The target was a TusA-related sulfurtransferase from Bacillales, possibly a single domain of the full protein. Its sequence was: MQGARKEGNKAIIDVRERILNGEHPRNEIFDYVKEAPVGTIFEIHLPRRGQPIITGLESFGMNVIVDDMGPGHFRLTSVKLAEINASQTAESSNTKC

The starting binder was an antibody Fv with these variable domains: VH: QVQLVQSGAEVKKPGASVKVSCKASGYTFTVSENHWVRQAPGQGLEWMGYIISDDDYTEYNQKFKDRVTMTRDTSTSTVYMELSSLRSEDTAVYYCARVLYDEGLRAYWGQGTLVTVSS VL: DVVMTQSPLSLPVTLGQPASISCRSSQSLLSSNGNSYLHWFQQRPGQSPRRLIYKASNRDSGVPDRFSGSGSGTDFTLKISRVEAEDVGVYYCSQEHKLPYTFGGGTKVEIK

Predicted structure:
Amino acid sequence: MQGARKEGNKAIIDVRERILNGEHPRNEIFDYVKEAPVGTIFEIHLPRRGQPIITGLESFGMNVIVDDMGPGHFRLTSVKLAEINASQTAESSNTKC
Amino acid sequence: QVQLVQSGAEVKKPGASVKVSCKASGYTFTVSENHWVRQAPGQGLEWMGYIISDDDYTEYNQKFKDRVTMTRDTSTSTVYMELSSLRSEDTAVYYCARVLYDEGLRAYWGQGTLVTVSS
Amino acid sequence: DVVMTQSPLSLPVTLGQPASISCRSSQSLLSSNGNSYLHWFQQRPGQSPRRLIYKASNRDSGVPDRFSGSGSGTDFTLKISRVEAEDVGVYYCSQEHKLPYTFGGGTKVEIK
Repeated sequence: MQGARKEGNKAIIDVRERILNGEHPRNEIFDYVKEAPVGTIFEIHLPRRGQPIITGLESFGMNVIVDDMGPGHFRLTSVKLAEINASQTAESSNTKC
Repeated sequence: QVQLVQSGAEVKKPGASVKVSCKASGYTFTVSENHWVRQAPGQGLEWMGYIISDDDYTEYNQKFKDRVTMTRDTSTSTVYMELSSLRSEDTAVYYCARVLYDEGLRAYWGQGTLVTVSS
Repeated sequence: DVVMTQSPLSLPVTLGQPASISCRSSQSLLSSNGNSYLHWFQQRPGQSPRRLIYKASNRDSGVPDRFSGSGSGTDFTLKISRVEAEDVGVYYCSQEHKLPYTFGGGTKVEIK
């Protein structure tokens, strides 16, 4: 994912410039989270609070910590504790019936 | 089974406002985005924006940002779209669509609300 | 804004024959994860739109397998392998890569 890098078990996702340039990468972030290994820690950097991303992660059963880092910078922190439901993973060839 | 039921057709004069409602019925208490899309007679589809069902967060198409307001009432599972300073080119069918996060862009669509703007 | 251009605008088809609809975006819809956030909708006469295909090639639940999507980046195709009477309507592509979300102008499929 553009704007993402890994440090051990932590995925750092910075989409601030992409969002300011008009992209809306929420579905890309959701796809990344669904594909990541269980136990991955996500650190997501946003130019605004990013409620759609918070809401989506919570709908996956994840807890989200929101930090206001100052003007134009929010940081979300969350951990993938379980695989996300089958409707989300059914898009891969390995889960097709 | 989710059904989206919209308010009835409206006739408005230029300069007025219209507020269209969209109520989810049937049982689903799933967090979603509630999009509004309009279609002028004989024309294609135009995205207006969305509101989140459990938060007041909105994302508006910049074309409408000074004229559109989207609101919600979670106690009745209803969202609203209000368009102000109406013009004749705002004559359209206005659709609500509910998009579930866990199904990508899968949308459940309302029946549409015809808004006619004429003098 | 990302401009979505469809062709043809009108597509008369004989029952049981294939149909092919093209959609081109003014900017790449390809994300770094390899997905293109391009979707196909069907609008039957007098009805609300309905999504058929998401992320270029994935069929929604309940959509017949005669519908298939392909393409990546800027060029996308919707195919109906054998057109049935119920397939009459207008088909739209849409993009969810950049705000505002935009639709193609539509392709009217009708039986000749």

The site spanned two helical stretches, R26 to E35 and Q51 to F60, together with the G22 to H24 loop and the N-terminus. Below, H: and L: mark the binder's heavy and light chains, each numbered sequentially, and target residues carry no prefix. All structures and binding effects described here were predicted by computation, and none was measured. Each mutant was built on, and compared with, the best design so far, called the baseline.

The first mutant combined H:Y101H with L:L99A. The CDR-H3 tyrosine had rested against F30, T55 and G56, while the CDR-L3 leucine had covered H24 and formed a backbone hydrogen bond with G22. Predicted binding was greatly reduced. No reliable pose emerged, perhaps because the smaller side chains removed nonpolar surface from two parts of the interface at once.

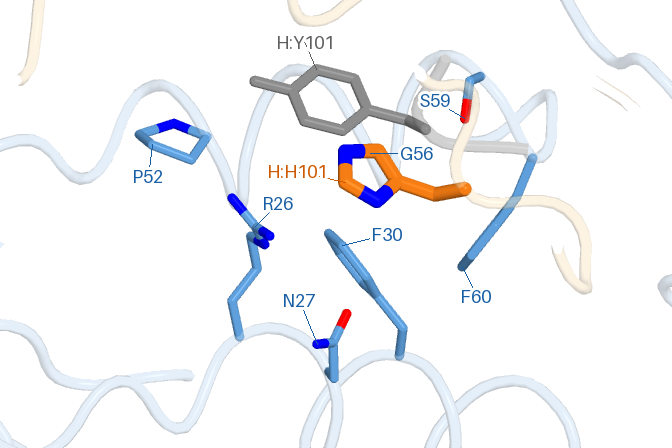
H:Y101H is shown near F30, P52 and G56, with the old side chain gray, the new one orange and target residues blue. Throughout, dashed lines are the polar contacts of just the one model drawn; the text follows the consensus of the predictions, so the two can differ.

The next carried H:Y50R, H:Y57V and H:D102E. In CDR-H2, H:Y50 had hydrogen-bonded to H24 and touched P52, and H:Y57 had covered Q51 and P52; H:D102 had only grazed N85. This mutant was far inferior by the score and could not be placed with confidence. Losing both rings around P52 was a plausible cause, since proline stacks well against aromatics.

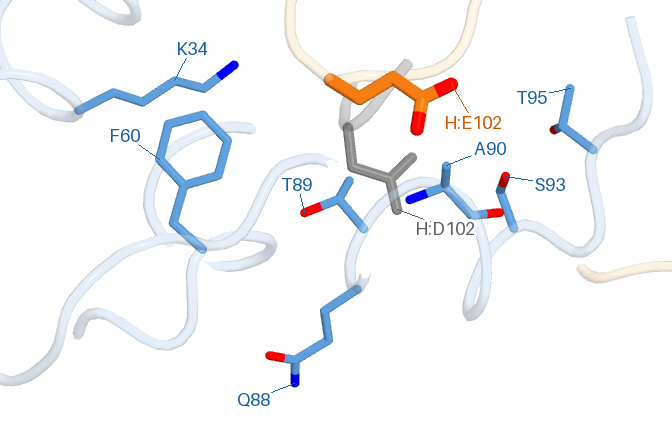
H:D102E is shown with K34, F60 and Q88.

L:N58G altered a CDR-L2 residue with no lasting contact, and the accompanying L:K98Q replaced a lysine lying along G22 and E23. Predicted binding was essentially unchanged. The glutamine reached only G22, suggesting that the lysine's contact with E23 was worth little.

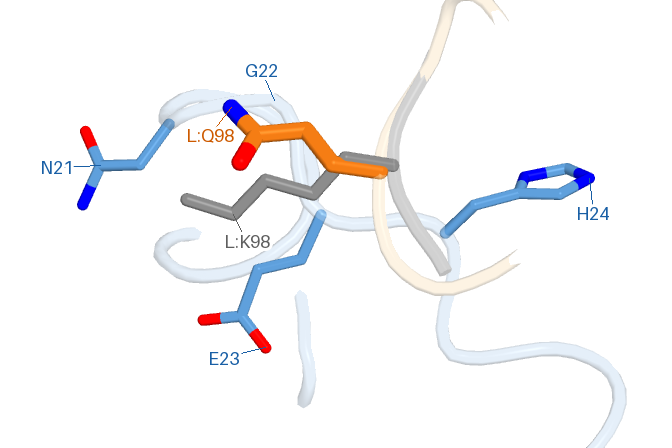
L:K98Q is shown beside N21, G22, E23 and H24.

That same lysine was changed in L:K98R, alongside H:D102I at the aspartate that skimmed N85. Predicted binding improved, and the mutant became the baseline. The arginine kept G22 and E23 and added a hydrogen bond to the N21 backbone, while the isoleucine met F60 and A86. A longer hydrogen-bond donor and a nonpolar neighbor for F60 were both reasonable gains, though their shares could not be separated.

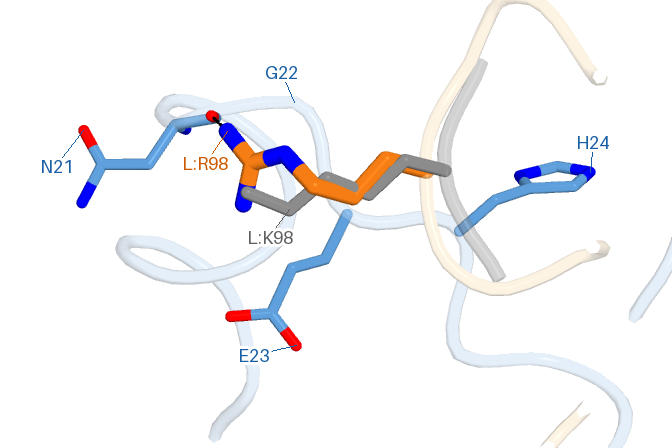
L:K98R is shown beside N21, G22, E23 and H24.

H:F29V, H:E33Y and H:I102F followed. H:F29 had no steady contact, its CDR-H1 neighbor H:E33 formed a salt bridge with R26, and H:I102 lay against F60 and A86. Predicted binding fell sharply, and no dependable pose was found. Removing a countercharge from R26 was a likely cause, although the larger ring at H:102 might also have fitted poorly.

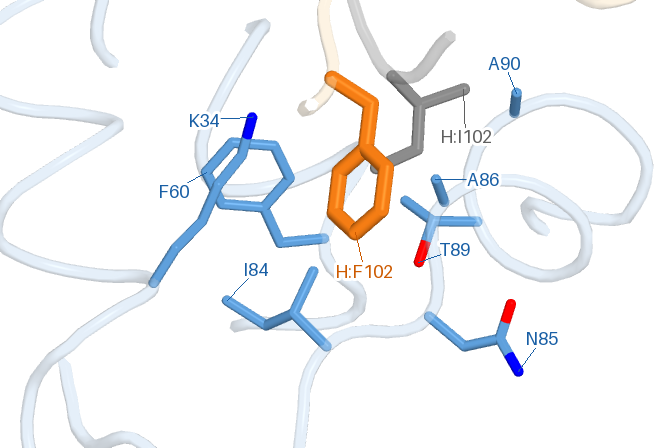
H:I102F is shown with K34, F60 and A86.

Another mutant joined H:F29Y, off the interface, to L:H97Q and L:R98Y. The histidine had touched E23 and bonded backbone to backbone with H24, and the arginine had spanned N21 to E23. The score was about level. The glutamine kept the backbone bond and added a hydrogen bond to E23, possibly offsetting the tyrosine's loss of N21 and G22.

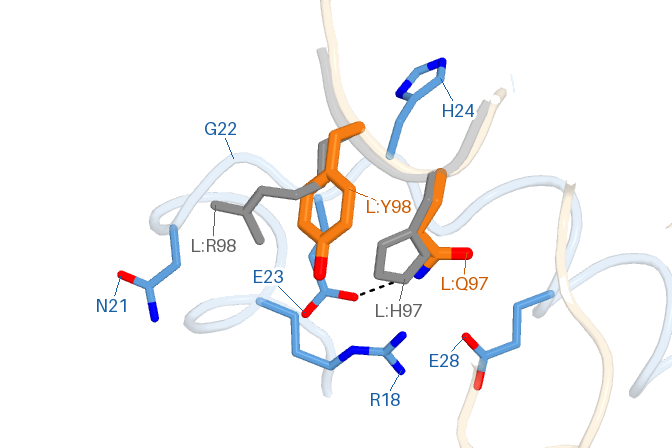
L:R98Y and L:H97Q are shown around N21, G22, E23 and H24.

H:F29L, again outside the contact surface, was tested with H:Y57V and H:I102E, which replaced residues against Q51 and P52 and against F60 and A86, respectively. The result was inferior by the score. The valine retained both partners, but the glutamate left F60 and merely brushed K34, and hydrogen bonds from H:Y50 to H24 and L:L99 to G22 disappeared. Reduced nonpolar coverage may have loosened the fit.

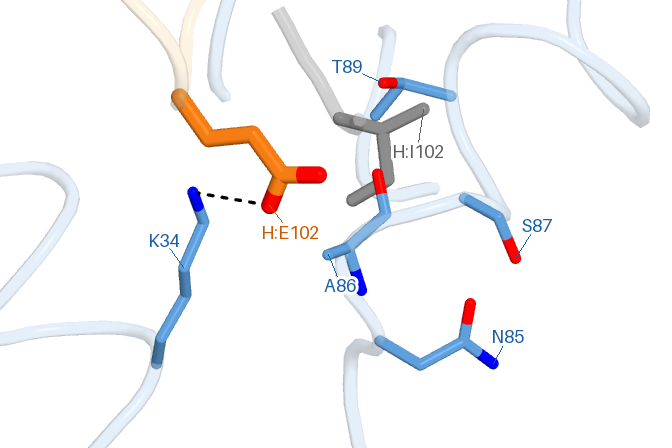
H:I102E is shown near K34, N85 and A86, with the old binder superimposed on the new pose.

In CDR-H1, H:V31P replaced a valine now only just reaching T55, and H:E33D shortened the partner of R26. Predicted binding stayed about the same. The proline touched S59, and the aspartate kept the salt bridge despite losing the packing contact, suggesting that charge mattered more than length at H:33.

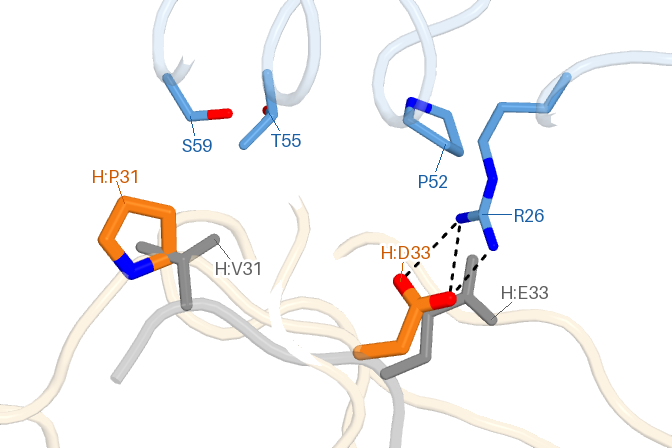
H:V31P and H:E33D are shown with R26, T55 and S59.

H:F29Q, at the noncontacting phenylalanine, was paired with H:Y57V, at the tyrosine over Q51 and P52. Predicted binding was reduced. The valine held only Q51, which the neighboring H:I52 no longer touched. A small side chain probably covered this patch poorly, although glutamine at H:29 could also have unsettled its own loop.

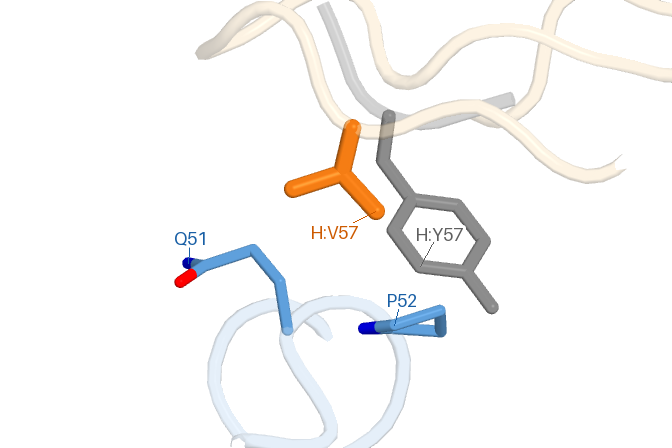
H:Y57V is shown beside Q51 and P52.

L:H97P and L:L99G changed the two CDR-L3 residues whose backbones bonded to H24 and G22 and whose side chains touched E23 and H24. The score hardly moved. Both side-chain contacts vanished, but both backbone bonds survived, so this loop appeared to rely mainly on its main chain. That also cast suspicion on H:Y101H, rather than L:L99A, in the first mutant.

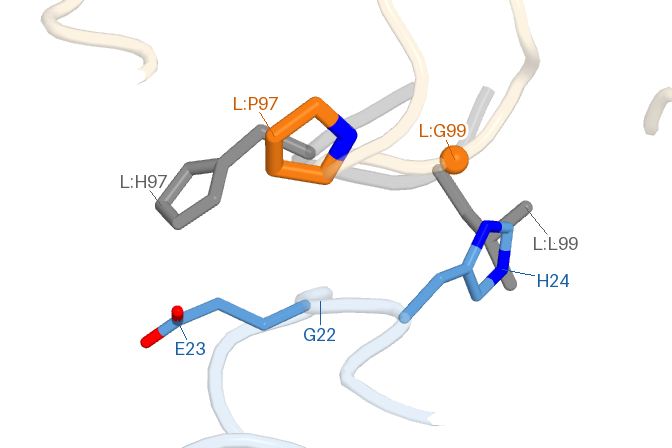
L:H97P and L:L99G are shown along G22, E23 and H24.

H:Y57T then removed the ring from Q51 and P52, while H:E59L replaced a glutamate at the fringe of H24. This pair was inferior to the baseline by the score. The threonine reached only Q51 and the leucine gained nothing, again consistent with a cost for uncovering P52.

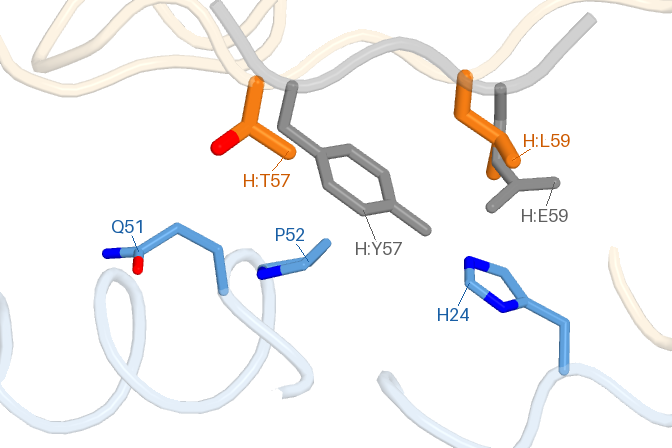
H:Y57T and H:E59L are shown with H24, Q51 and P52.

H:Y57T was also combined with H:Y101F, which removed the hydroxyl from the tyrosine against F30, T55 and G56. Predicted binding declined. Here the threonine touched both Q51 and P52, though presumably over less area than a ring, and the phenylalanine lost F30. Either edit could have been responsible.

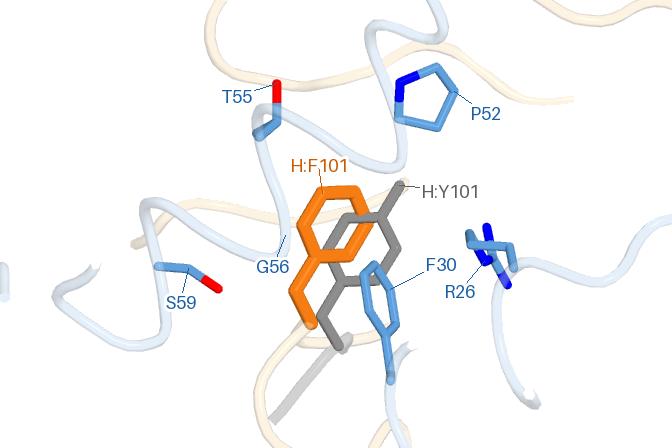
H:Y101F is shown with F30, T55 and G56.

H:I52S and H:Y57F altered two residues that shared Q51 and P52, the isoleucine also reaching T55. By the score, the mutant was inferior. The serine made no steady contact and the phenylalanine retained only P52. A ring at H:57 seemed insufficient once its hydroxyl and its bulky neighbor were gone.

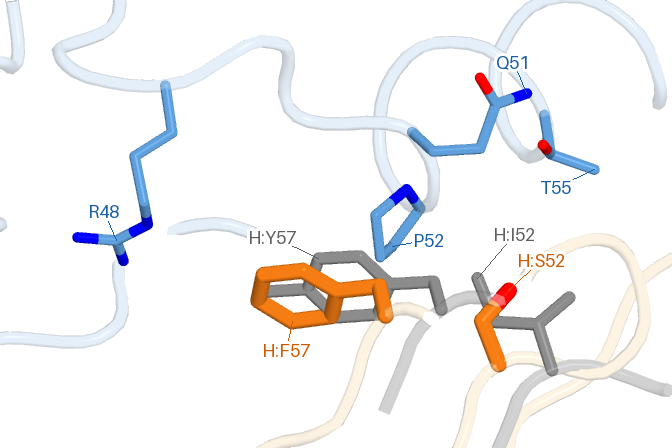
H:Y57F and H:I52S are shown around Q51, P52 and T55.

H:E103N neutralized a CDR-H3 glutamate with no stable partner, and L:Y101F changed a CDR-L3 tyrosine that touched H24 and hydrogen-bonded to R26. Predicted binding improved greatly, and both edits entered the baseline. The asparagine only grazed A86, while the phenylalanine lay against H24 and R26. A plain ring may have suited an arginine already paired with two carboxylates, or shedding a charge may have helped; the contacts did not account for so large a gain.

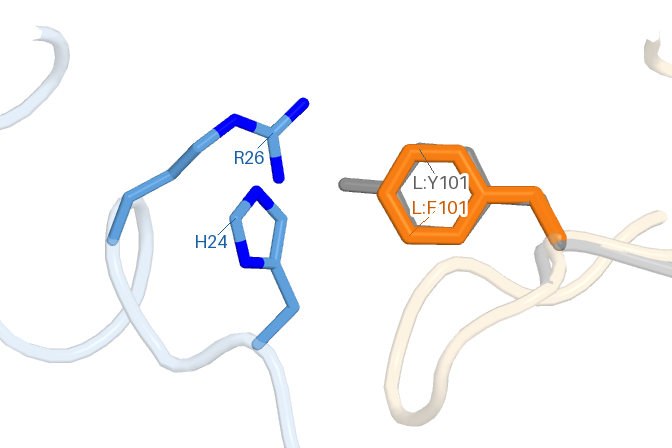
L:Y101F is shown beside H24 and R26.

Next came H:V31P, L:N33Q and L:H97K. The valine had touched T55, the CDR-L1 asparagine had scarcely reached E28 and D31, and the histidine had contacted E23 and the H24 backbone. The mutant was superior by the score and became the baseline. In a shifted pose, the longer glutamine met M1 and Y32 and hydrogen-bonded to E35, the proline spanned T55 and S59, and the lysine kept only the backbone bond. The glutamine's reach offered the most evident explanation, but was not tested alone.

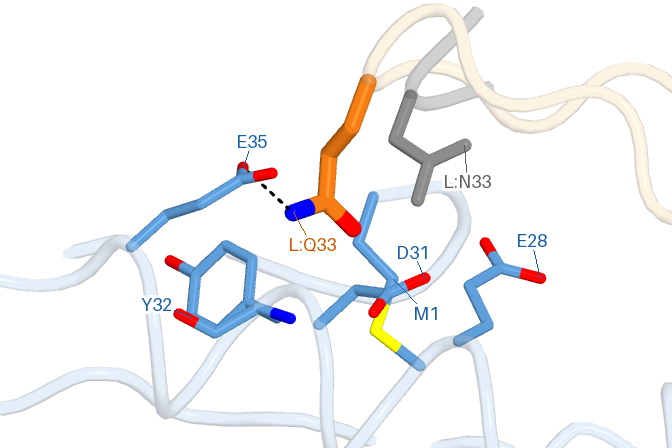
L:N33Q is shown with M1, Y32 and E35.

H:I52L and H:D55A changed the isoleucine against Q51 and P52 and the aspartate against Q51. Predicted binding was effectively unchanged. Both replacements kept those contacts, implying that H:52 accepted another bulky aliphatic residue and that H:55 did not need its charge.

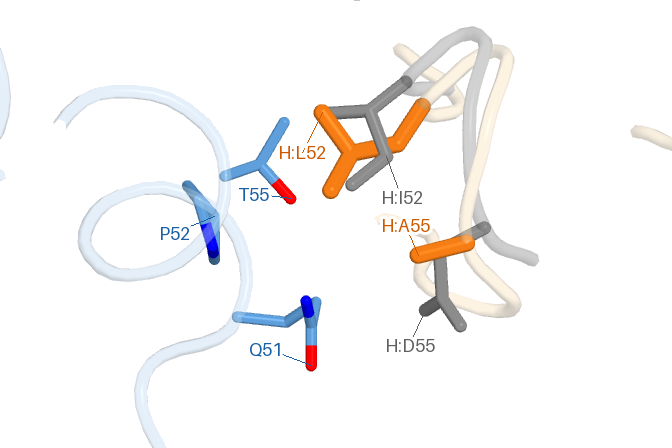
H:I52L and H:D55A are shown near Q51, P52 and T55.

H:Y101K and L:Y37V replaced two tyrosines, the first lying against F30, P52, T55 and G56, the second touching N27 and E28 and hydrogen-bonding to D31. The score marked this mutant as far inferior. The pose moved, the lysine bonded to the P52 backbone but lost F30, and the valine made no lasting contact. Hydrogen bonds from L:Q33 to E35 and L:N35 to D31 also disappeared, suggesting that one or both rings had helped seat the binder on the helices.

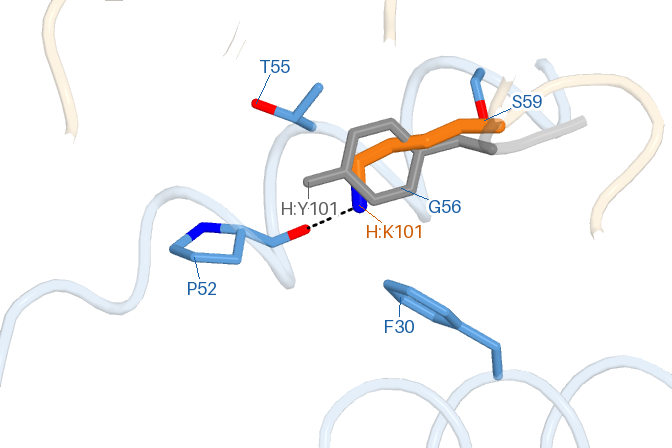
H:Y101K is shown with F30, P52, T55 and G56.

L:S61R, at a CDR-L2 serine away from the target, was combined with L:F101Y, which returned the hydroxyl to the ring against H24 and R26. Predicted binding was reduced, even though the arginine hydrogen-bonded to Q88 and the tyrosine regained its bond to R26. This supported, without isolating, a preference for phenylalanine at L:101, and showed that extra hydrogen bonds need not improve the score.

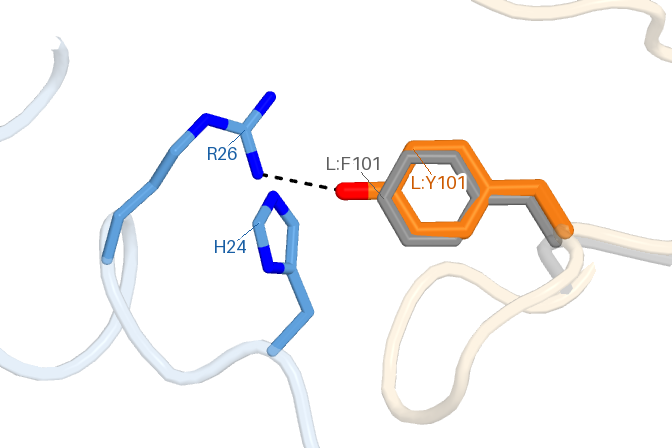
L:F101Y is shown beside H24 and R26.

The best design overall therefore carried H:V31P, H:D102I, H:E103N, L:N33Q, L:H97K, L:K98R and L:Y101F. It was far superior to the start by the score, with a confidently modelled interface. Its sequence was: VH: QVQLVQSGAEVKKPGASVKVSCKASGYTFTPSENHWVRQAPGQGLEWMGYIISDDDYTEYNQKFKDRVTMTRDTSTSTVYMELSSLRSEDTAVYYCARVLYINGLRAYWGQGTLVTVSS VL: DVVMTQSPLSLPVTLGQPASISCRSSQSLLSSQGNSYLHWFQQRPGQSPRRLIYKASNRDSGVPDRFSGSGSGTDFTLKISRVEAEDVGVYYCSQEKRLPFTFGGGTKVEIK

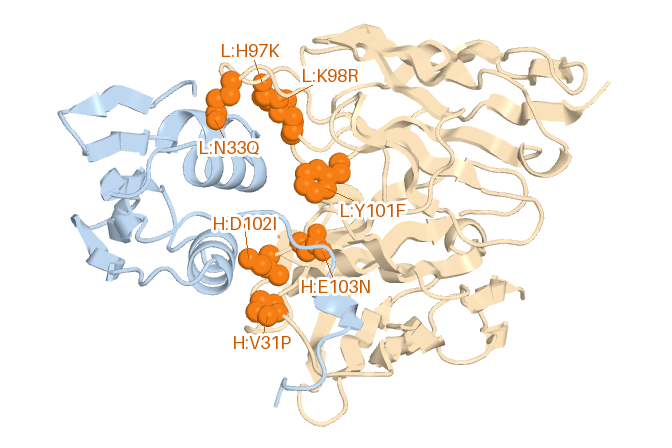
The whole final complex is shown with the target pale blue, the binder pale orange and side chains differing from the start as orange spheres.

Taken together, the predictions favored acidic partners for R26 at H:33 and L:96, with phenylalanine beside them at L:101. They favored tyrosines at H:50, H:57 and H:101 and a bulky aliphatic residue at H:52 to cover the surface around P52, with isoleucine at H:102 against F60. Along the acidic helix, the preferred design placed L:Y37, L:N35 and L:K55 at D31 and a glutamine at L:33 to reach E35. CDR-L3 kept its backbone bonds to G22 and H24 while tolerating varied side chains at L:97 to L:99. Although the edits were always tested in groups, the predictions argued against shrinking the contact tyrosines, removing the acid at H:33, or placing a charged or aromatic residue at H:102.